# A nanobody against a DUF190 domain-containing protein

Our target was a DUF190 domain-containing protein: MRTLDMWSLVIRIKRNDTFKGKRVHNMILDILKKGNISGATVWTGVSGYGKRGKSNFQIEGISVNMPLIIEVIDDLEKIESILPEIKEIIGDNGLVTVHKTGVV

The starting nanobody, numbered sequentially along its chain, was: QVQLVESGGGLVQAGGSLRLSCAASGSSISSYAMGWYRQAPGKQRELVAAIQRSGITNYGDFVKGRFTISRGNAKNTVYLQMNSLSVEDTAVYYCAAWRVLESGPLEQYWGQGTQVTVSS

Computed backbone of the complex, before any changes:
């Protein structure tokens, strides 16, 4: 079976993160739409730790600043076109990764 | 390793036109996505226009068909033609080059910026 080569963009932030008074995840979704990204999946983490400490949904409840993951699978050129804007708003306050992937 | 130098900025009356140029050295722009960003005082830097290695273009919503990005690979230069300028277009305009690497961080270079001022 042959796969179609595409790219996965994964953006790891926290749910309540803001940049200049706006929610980062909303800013990211708007950027993805402007870049003609076909779709995005948003996941909420139940636990994690990192530069800004740890979080645990089961212990801390829904009001805690929980991990949020935005995943996109699309063509390299579409993803590439929006990466500088995403890097600007996330800076050191999250993680952005890309990798090549095969779609069946 | 890529150096980008913008030119063509200045003062222009509303309704007027400017053409920005971004000369690259150190590497061929044919290997990069190229683009223009702008930043007005107190605002977030925002995408104006991008042109992919393939030649596909995209623009910020505020452009509304008024601007055109192009690349002259033989001159190693990227252009932004700006028409029907308004006061809201006043900003520092930055040229950028970037590409995704299969390993390593986003390869990204920025110019120093050129001021565009639109007067009424």
């Amino acid at each position: 079976m042959r796969t179609l080569d595409m790219w996965s963009l994964v953006i790891r932030i926290k749910r309540n993160d803001t940049f200049k008074g706006k929610r980062v995840h909303n800013m990211i979704l708007d950027i993805l739409k402007k870049g003609n990204i076909s779709g995005a999946t948003v996941w909420t983490g139940v636990s994690g730790y990192g530069k800004r400490g740890k979080s645990n949904f089961q212990i801390e409840g829904i009001s805690v600043n929980m991990p949020l993951i935005i995943e996109v699978i699309d063509d390299l050129e579409k993803i590439e076109s929006i990466l500088p804007e995403i890097k600007e708003i996330i800076g050191d306050n999250g993680l952005v990764t890309v990798h090549k992937t095969g779609v069946v | 390793q890529v150096q980008l130098v913008e030119s063509g900025g200045g003062l222009v009356q509303a309704g007027g036109s400017l053409r920005l140029s971004c000369a690259a050295s150190g590497s061929s722009i044919s290997s990069y996505a190229m683009g223009w960003y702008r930043q007005a005082p107190g605002k977030q830097r925002e995408l104006v226009a991008a042109i992919q290695r393939s030649g596909i273009t995209n623009y910020g919503d505020f452009v509304k068909g008024r601007f055109t990005i192009s690349r002259g690979n033989a001159k190693n230069t990227v252009y932004l033609q700006m028409n029907s300028l308004s006061v809201e277009d006043t900003a520092v305009y930055y040229c950028a080059a970037w590409r995704v690497l299969e390993s390593g961080p986003l390869e990204q270079y920025w110019g120093q910026g050129t001021q565009v001022t639109v007067s009424s």

Every structure and outcome here was predicted by computer, and none was tested experimentally.

## CDR3 and CDR2 around target Glu80

We began with p.Trp98Val+p.Glu102Tyr. Binder Trp98 had hydrogen-bonded to the backbone of target Glu80 and rested on Glu80, Ser81 and Pro84, while binder Glu102 had lain against target Trp7. The prediction flagged a possible large loss of affinity, and no reliable binding pose emerged. Valine lacked tryptophan's ring and side-chain hydrogen-bond donor, a plausible cause, although the tyrosine may have contributed.

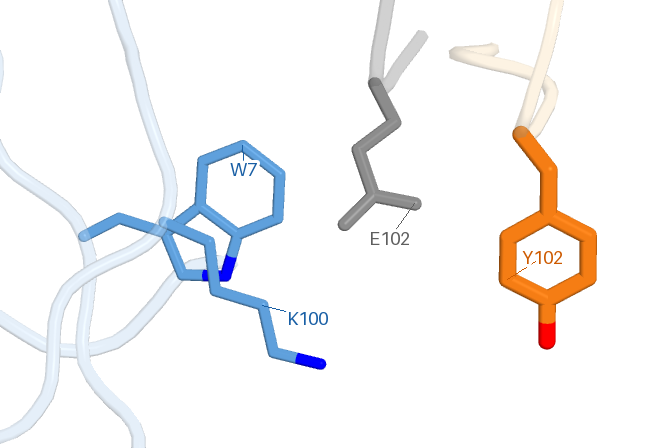
Here p.Glu102Tyr is overlaid on the starting pose near target Trp7 and Lys100, with the old side chain gray, the new one orange and target residues blue. Dashes in these pictures mark polar contacts in a single prediction; the discussion ignores those that don't recur across predictions.

The starting design remained the parent, meaning the best design so far, and received p.Gln52Met. Binder Gln52 had rested on target Glu77. This substitution within the binding region was predicted to favor binding, and it was carried forward. Methionine kept that contact and also reached target Glu80 and Ser81, so its flexible, nonpolar chain probably fitted the helix surface more closely.

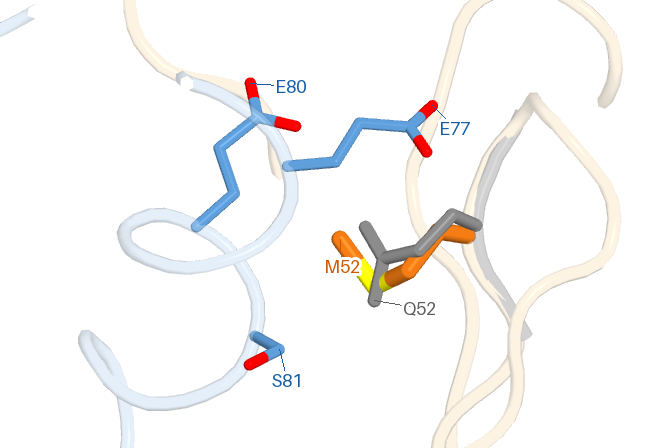
The substitution p.Gln52Met appears beside target Glu77, Glu80 and Ser81.

Next came p.Met52Ile+p.Arg99Pro, replacing that methionine and binder Arg99, which had only grazed target Glu80. Predicted engagement of the target waned sharply, and the binder could not be placed with confidence. Branched isoleucine may have lacked methionine's reach, or proline may have distorted the CDR3 backbone.

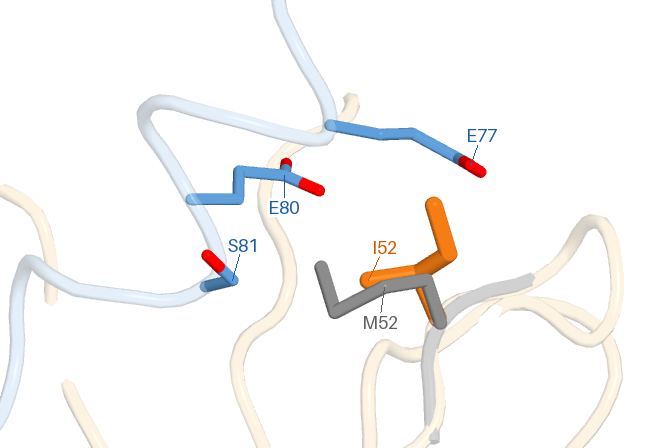
Overlaid on the parent's pose, p.Met52Ile is shown with target Glu77, Glu80 and Ser81.

In p.Asn58Leu+p.Arg99Tyr, both old residues had been peripheral: binder Asn58 had brushed target Lys34, Gly35, Ser81 and Ile82, and binder Arg99 had brushed target Glu80. The flag was for a large predicted drop in affinity. No dependable pose was found, and such faint contacts did not explain a loss that big.

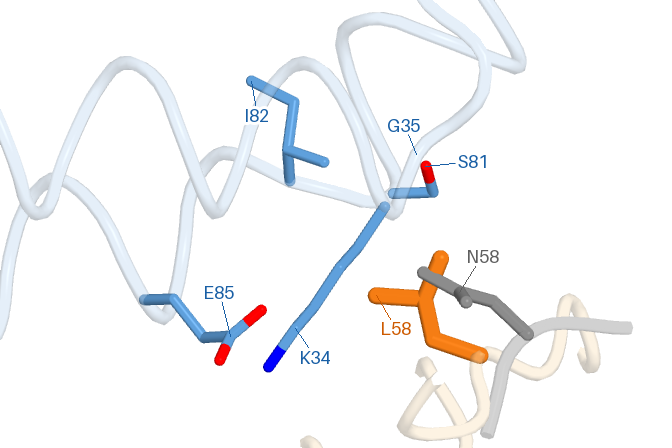
This view shows p.Asn58Leu with target Lys34, Gly35, Ser81, Ile82 and Glu85.

Then we had p.Met52Arg+p.Val100His. Binder Met52 had covered target Glu77, Glu80 and Ser81. Binder Val100 had nestled against target Trp7, Leu76 and Glu80, hydrogen-bonding to that glutamate through its own backbone. The pair was computed to disfavor binding strongly, leaving no convincing pose. Both substitutions put polar groups where nonpolar ones had fitted, and either could have been responsible.

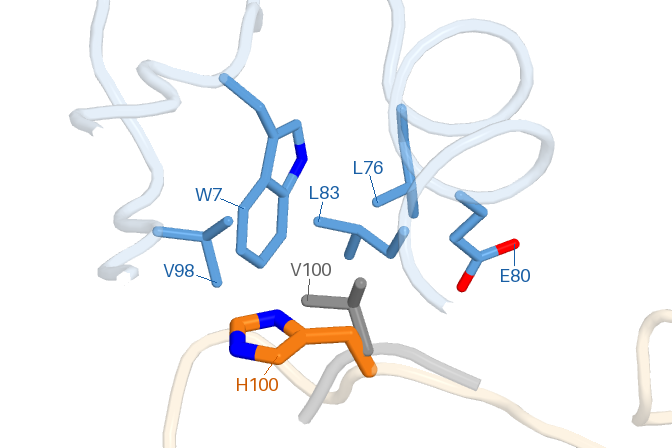
On the parent's pose, p.Val100His sits among target Trp7, Leu76, Glu80, Leu83 and Val98.

The variant p.Ser54Phe+p.Leu106Trp introduced two aromatic side chains. Binder Ser54 had hydrogen-bonded to target Glu77 through both side chain and backbone, and binder Leu106 had leaned on target Leu83 and Lys87. Modelled engagement waned. The tryptophan added target Pro84, and the phenylalanine lay against target Glu77 but kept only the backbone bond. Elsewhere, binder Asp61 left target Lys34. Losing the serine hydroxyl may have outweighed the added packing.

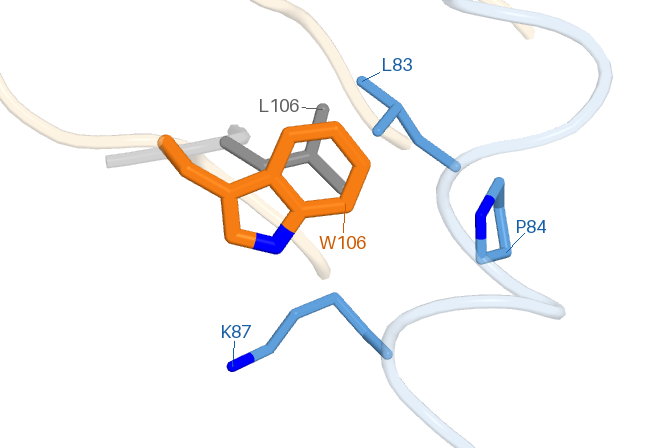
The substitution p.Leu106Trp is drawn with target Leu83, Pro84 and Lys87.

With p.Arg53Lys+p.Leu101Ile, charge and hydrophobic character were conserved. Binder Arg53 had formed a salt bridge with target Glu80, and binder Leu101 had skimmed target Trp7. The prediction flagged a possible affinity loss. Lysine merely brushed target Glu77 and Glu80, isoleucine made no lasting contact, and binder Leu106 lost target Lys87. Positive charge alone may not have replaced arginine's longer reach and forked tip.

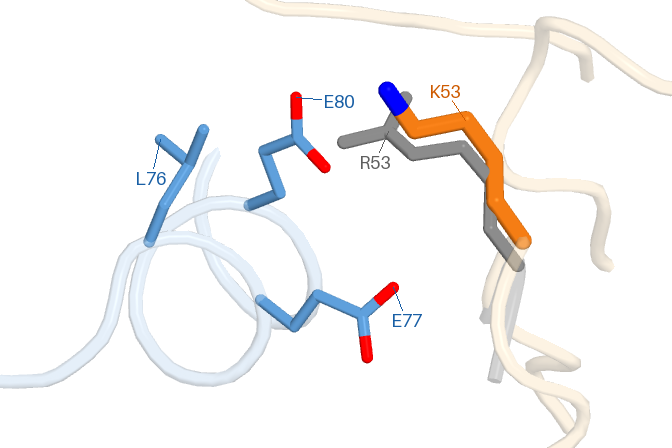
Here p.Arg53Lys appears with target Leu76, Glu77 and Glu80.

## The CDR3 contacts from target Trp7 to Pro84

We turned to p.Val100Phe+p.Leu101Phe. Binder Val100 had fitted against target Trp7, Leu76 and Glu80, with its neighbor Leu101 at the edge of that tryptophan. These substitutions were predicted to disfavor binding. Binder Phe100 reached target Leu83 and Val98 but gave up Trp7 and the backbone hydrogen bond to Glu80, while binder Phe101 found no steady partner. The larger ring at position 100 may have pushed the loop out of bonding position.

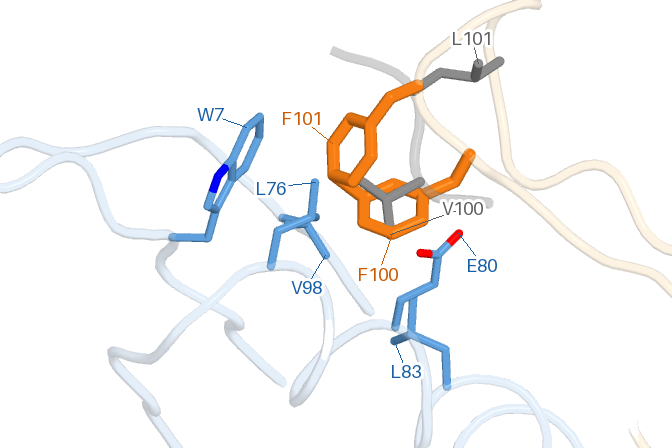
Both substitutions of p.Val100Phe+p.Leu101Phe are shown with target Trp7, Leu76, Glu80, Leu83 and Val98.

The substitution p.Trp98Lys came alone. In this parent, binder Trp98 had lain on target Glu80 and Pro84 and bonded to the Glu80 backbone. Predicted engagement fell steeply, with no trustworthy pose. Lysine could also donate a hydrogen bond, so the flat, rigid ring was probably what it failed to replace.

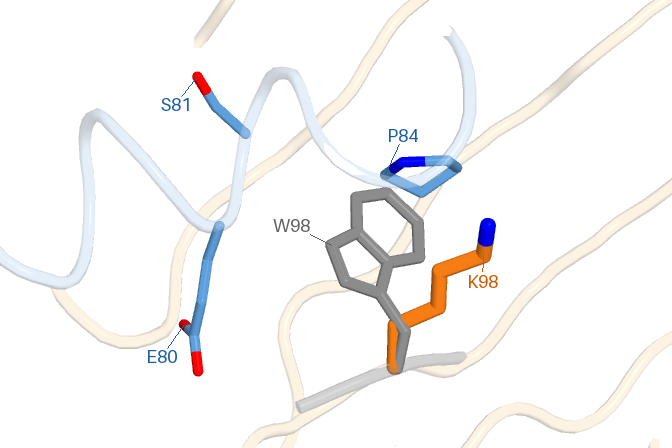
Laid onto the parent's pose, p.Trp98Lys appears with target Glu80, Ser81 and Pro84.

In p.Trp98Arg+p.Glu102Gln, the same tryptophan was exchanged along with binder Glu102, which had touched target Trp7 and formed a salt bridge with target Lys100. A large affinity loss was flagged in the prediction, and the binder's position was uncertain. The missing ring and the missing negative charge were both plausible causes.

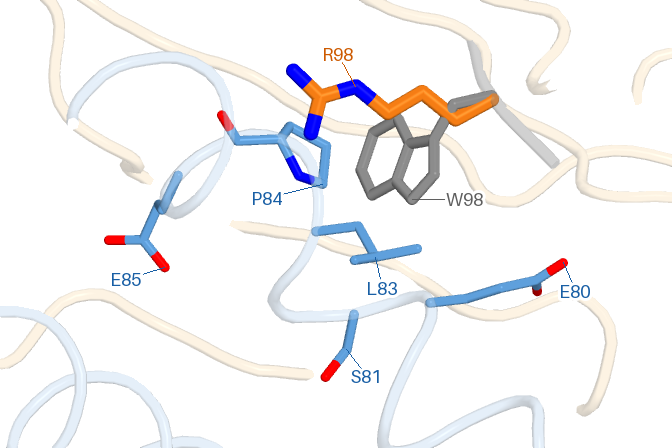
The overlay on the parent's pose shows p.Trp98Arg with target Glu80, Ser81, Leu83, Pro84 and Glu85.

The variant p.Arg53Gly+p.Glu102Lys altered two charged positions. Binder Arg53 had paired with target Glu80, and binder Glu102 with target Lys100. Together the substitutions were computed to disfavor binding heavily, and no pose was secure. Glycine could form no salt bridge, and the new lysine may have repelled the target's lysine.

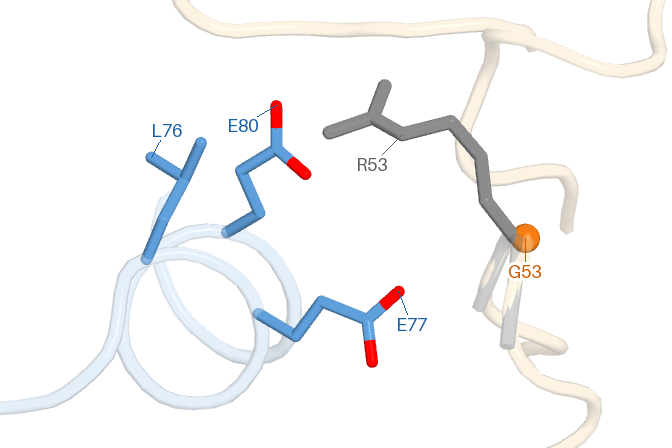
This close-up places p.Arg53Gly beside target Leu76, Glu77 and Glu80.

## Along the target helix from Glu77 to Glu88

That brought us to p.Ala33Asn+p.Gln108Leu. Binder Ala33, in CDR1, had scarcely reached target Glu80, and binder Gln108, in CDR3, had grazed target Pro84 and Lys87. Predicted engagement intensified, and this variant became the parent. Asparagine hydrogen-bonded to target Glu80, while leucine settled onto target Pro84 and Lys87.

The framework contacts changed too. Binder Gln44 gained target Met27, and binder Trp110 both touched and hydrogen-bonded to target Glu88. Meanwhile, binder Leu47 and Asp61 stopped resting on target Glu85 and Lys34, respectively, and binder Ser54 lost its backbone bond to target Glu77. A donor facing a carboxylate and a nonpolar chain facing a proline both made chemical sense, but their contributions could not be separated.

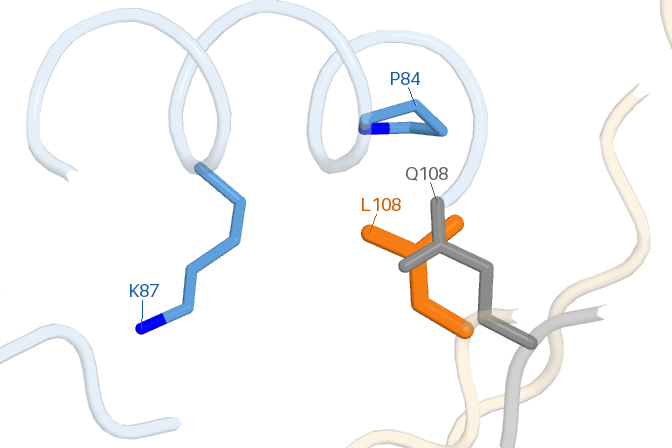
The substitution p.Gln108Leu is shown with target Pro84 and Lys87.

Next was p.Ile56Gly+p.Asn58Gln, in CDR2. Binder Ile56 had lightly touched target Glu77, as binder Asn58 had target Ser81. The flag was for little or no change in predicted affinity, so the parent stayed. Glutamine hydrogen-bonded to target Ser81, and glycine made no consistent contact. A gain may have offset a loss, or neither mattered much.

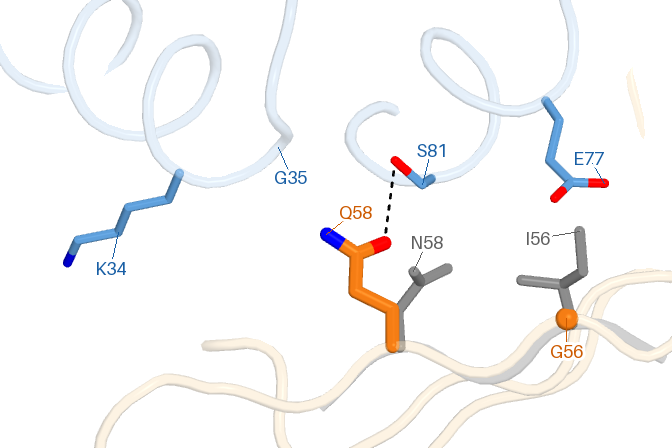
Here p.Ile56Gly+p.Asn58Gln appears with target Lys34, Gly35, Glu77 and Ser81.

Then came p.Val100His+p.Glu102Gln. Binder Val100 had by now contacted target Trp7, Leu76, Glu80 and Val98, and binder Glu102 had still held target Trp7 and Lys100. The pair was predicted to disfavor binding. Histidine kept the backbone bond to target Glu80 but packed only against target Val98. Glutamine stayed on target Trp7 without the salt bridge, and binder Gln44 lost target Phe19. Thinner packing and the lost charge pair could each have contributed.

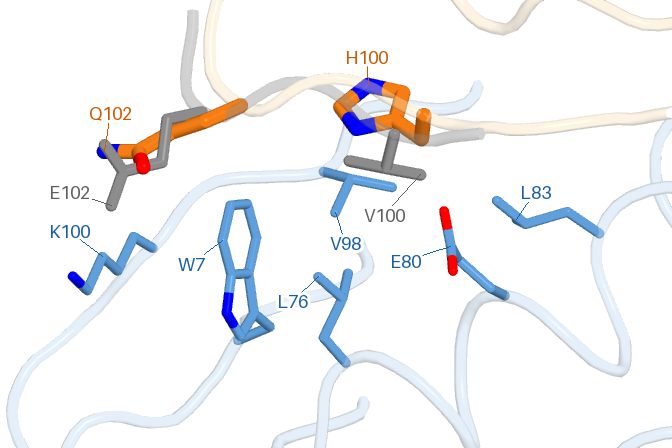
The pair p.Val100His+p.Glu102Gln is drawn with target Trp7, Leu76, Glu80, Leu83, Val98 and Lys100.

The variant p.Asn58Asp+p.Leu101Phe changed two binder residues that had made only glancing contact, with target Ser81 and Trp7, respectively. Computed engagement waned. Aspartate held no steady contact, and phenylalanine still only brushed target Trp7. The contacts explained little, although extra negative charge near this glutamate-rich helix may have been unwelcome.

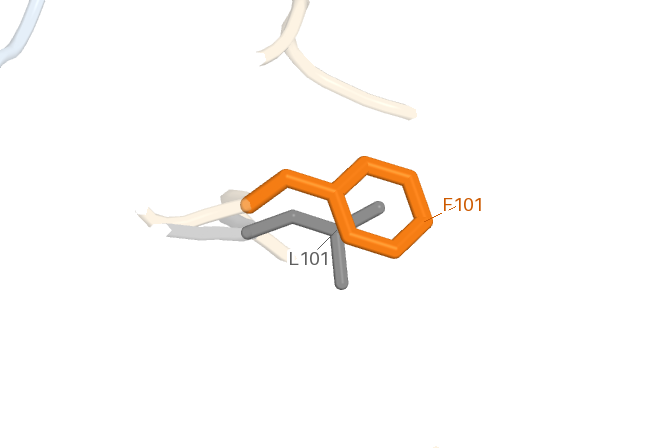
The substitution p.Leu101Phe is shown with no target residue near enough to draw.

With p.Trp98His, we returned to the binder ring that had lain on target Pro84 and bonded to the backbone of target Glu80. The prediction flagged affinity as roughly unchanged, and the parent was retained. Histidine preserved both interactions and also rested on target Glu80. A smaller aromatic ring with an NH donor apparently served the same purpose.

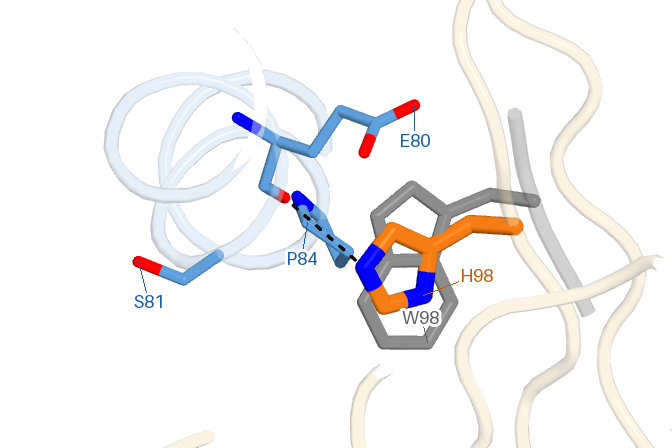
This view shows p.Trp98His with target Glu80, Ser81 and Pro84.

In p.Ile56Thr+p.Pro105Ala, binder Ile56 had just reached target Glu77, while binder Pro105 had made no regular target contact. These substitutions were predicted to favor binding, and both were carried forward. Threonine hydrogen-bonded to target Glu77, alanine remained without a partner, and binder Glu102 no longer rested on target Trp7. The new hydroxyl offered the simplest explanation, although removing proline might also have relaxed CDR3.

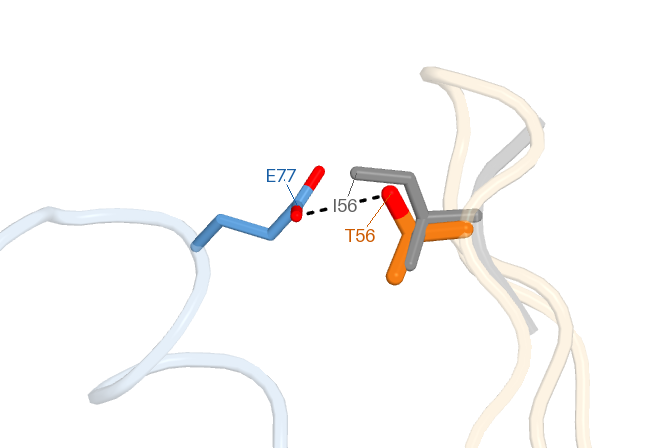
Here p.Ile56Thr is drawn beside target Glu77.

On that parent came p.Trp98Arg alone, replacing the tryptophan that had still held target Pro84 and the Glu80 backbone. Predicted engagement waned sharply. Yet arginine kept both interactions and added packing and a salt bridge with target Glu80. Binder Asn33 gained packing on that glutamate, and binder Tyr37 and Leu47 reached target Ser81. However, binder Met52 came away from target Glu80 and Ser81, and binder Arg45 lost its packing on target Glu88. The contacts did not fully explain so large a loss, but an aromatic ring may have seated the surrounding interface better than a long, charged chain.

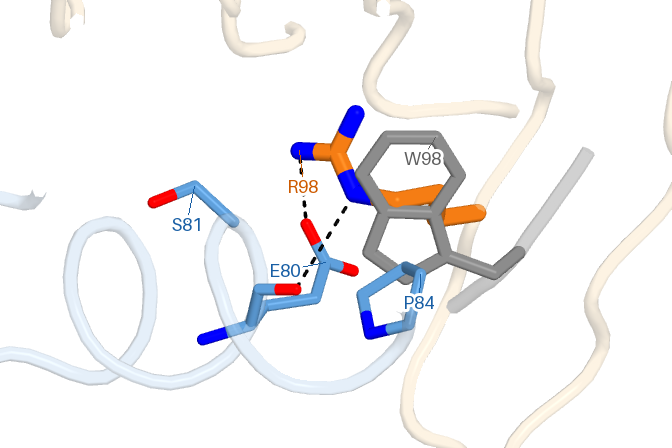
The substitution p.Trp98Arg appears with target Glu80, Ser81 and Pro84.

## The whole interface

The best design carried p.Ala33Asn+p.Gln52Met+p.Ile56Thr+p.Pro105Ala+p.Gln108Leu. It was predicted to be a far better binder than the start, with a confidently modelled interface.

Its sequence was: QVQLVESGGGLVQAGGSLRLSCAASGSSISSYNMGWYRQAPGKQRELVAAIMRSGTTNYGDFVKGRFTISRGNAKNTVYLQMNSLSVEDTAVYYCAAWRVLESGALELYWGQGTQVTVSS

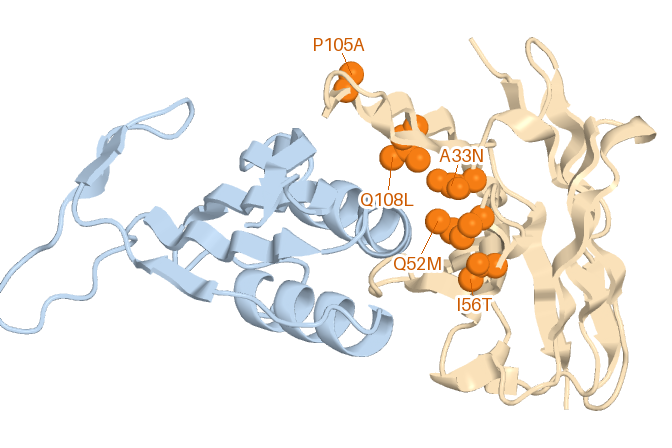
The whole final complex shows the target in pale blue and the binder in pale orange, with side chains that differ from the start as orange spheres.

So what did this target want? The predictions favored neutral hydrogen-bond donors facing its acidic helix: binder Asn33 at target Glu80, and binder Ser54 and Thr56 at target Glu77. They also favored well-fitted nonpolar chains: flexible binder Met52 along the helix, binder Leu108 on target Pro84 and Lys87, and compact binder Val100 among target Trp7, Leu76 and Val98, with its backbone bonded to target Glu80. At binder position 98, they preferred an aromatic ring with a donor, either tryptophan or histidine.

The framework completed the surface. Binder Tyr37, Arg45, Leu47 and Trp110 lined the stretch containing target Pro84, Glu85 and Glu88, and binder Gln44 met target Phe19 and Met27.

The predictions argued most clearly against lysine or arginine at binder position 98. Less certainly, because these substitutions came in pairs, they argued against rings at binder positions 54 and 100 and against replacing binder Arg53, Arg99, Leu101 or Glu102, although none of those four was a firm contact in the final complex. Throughout, extra contacts alone were no guarantee of better predicted binding.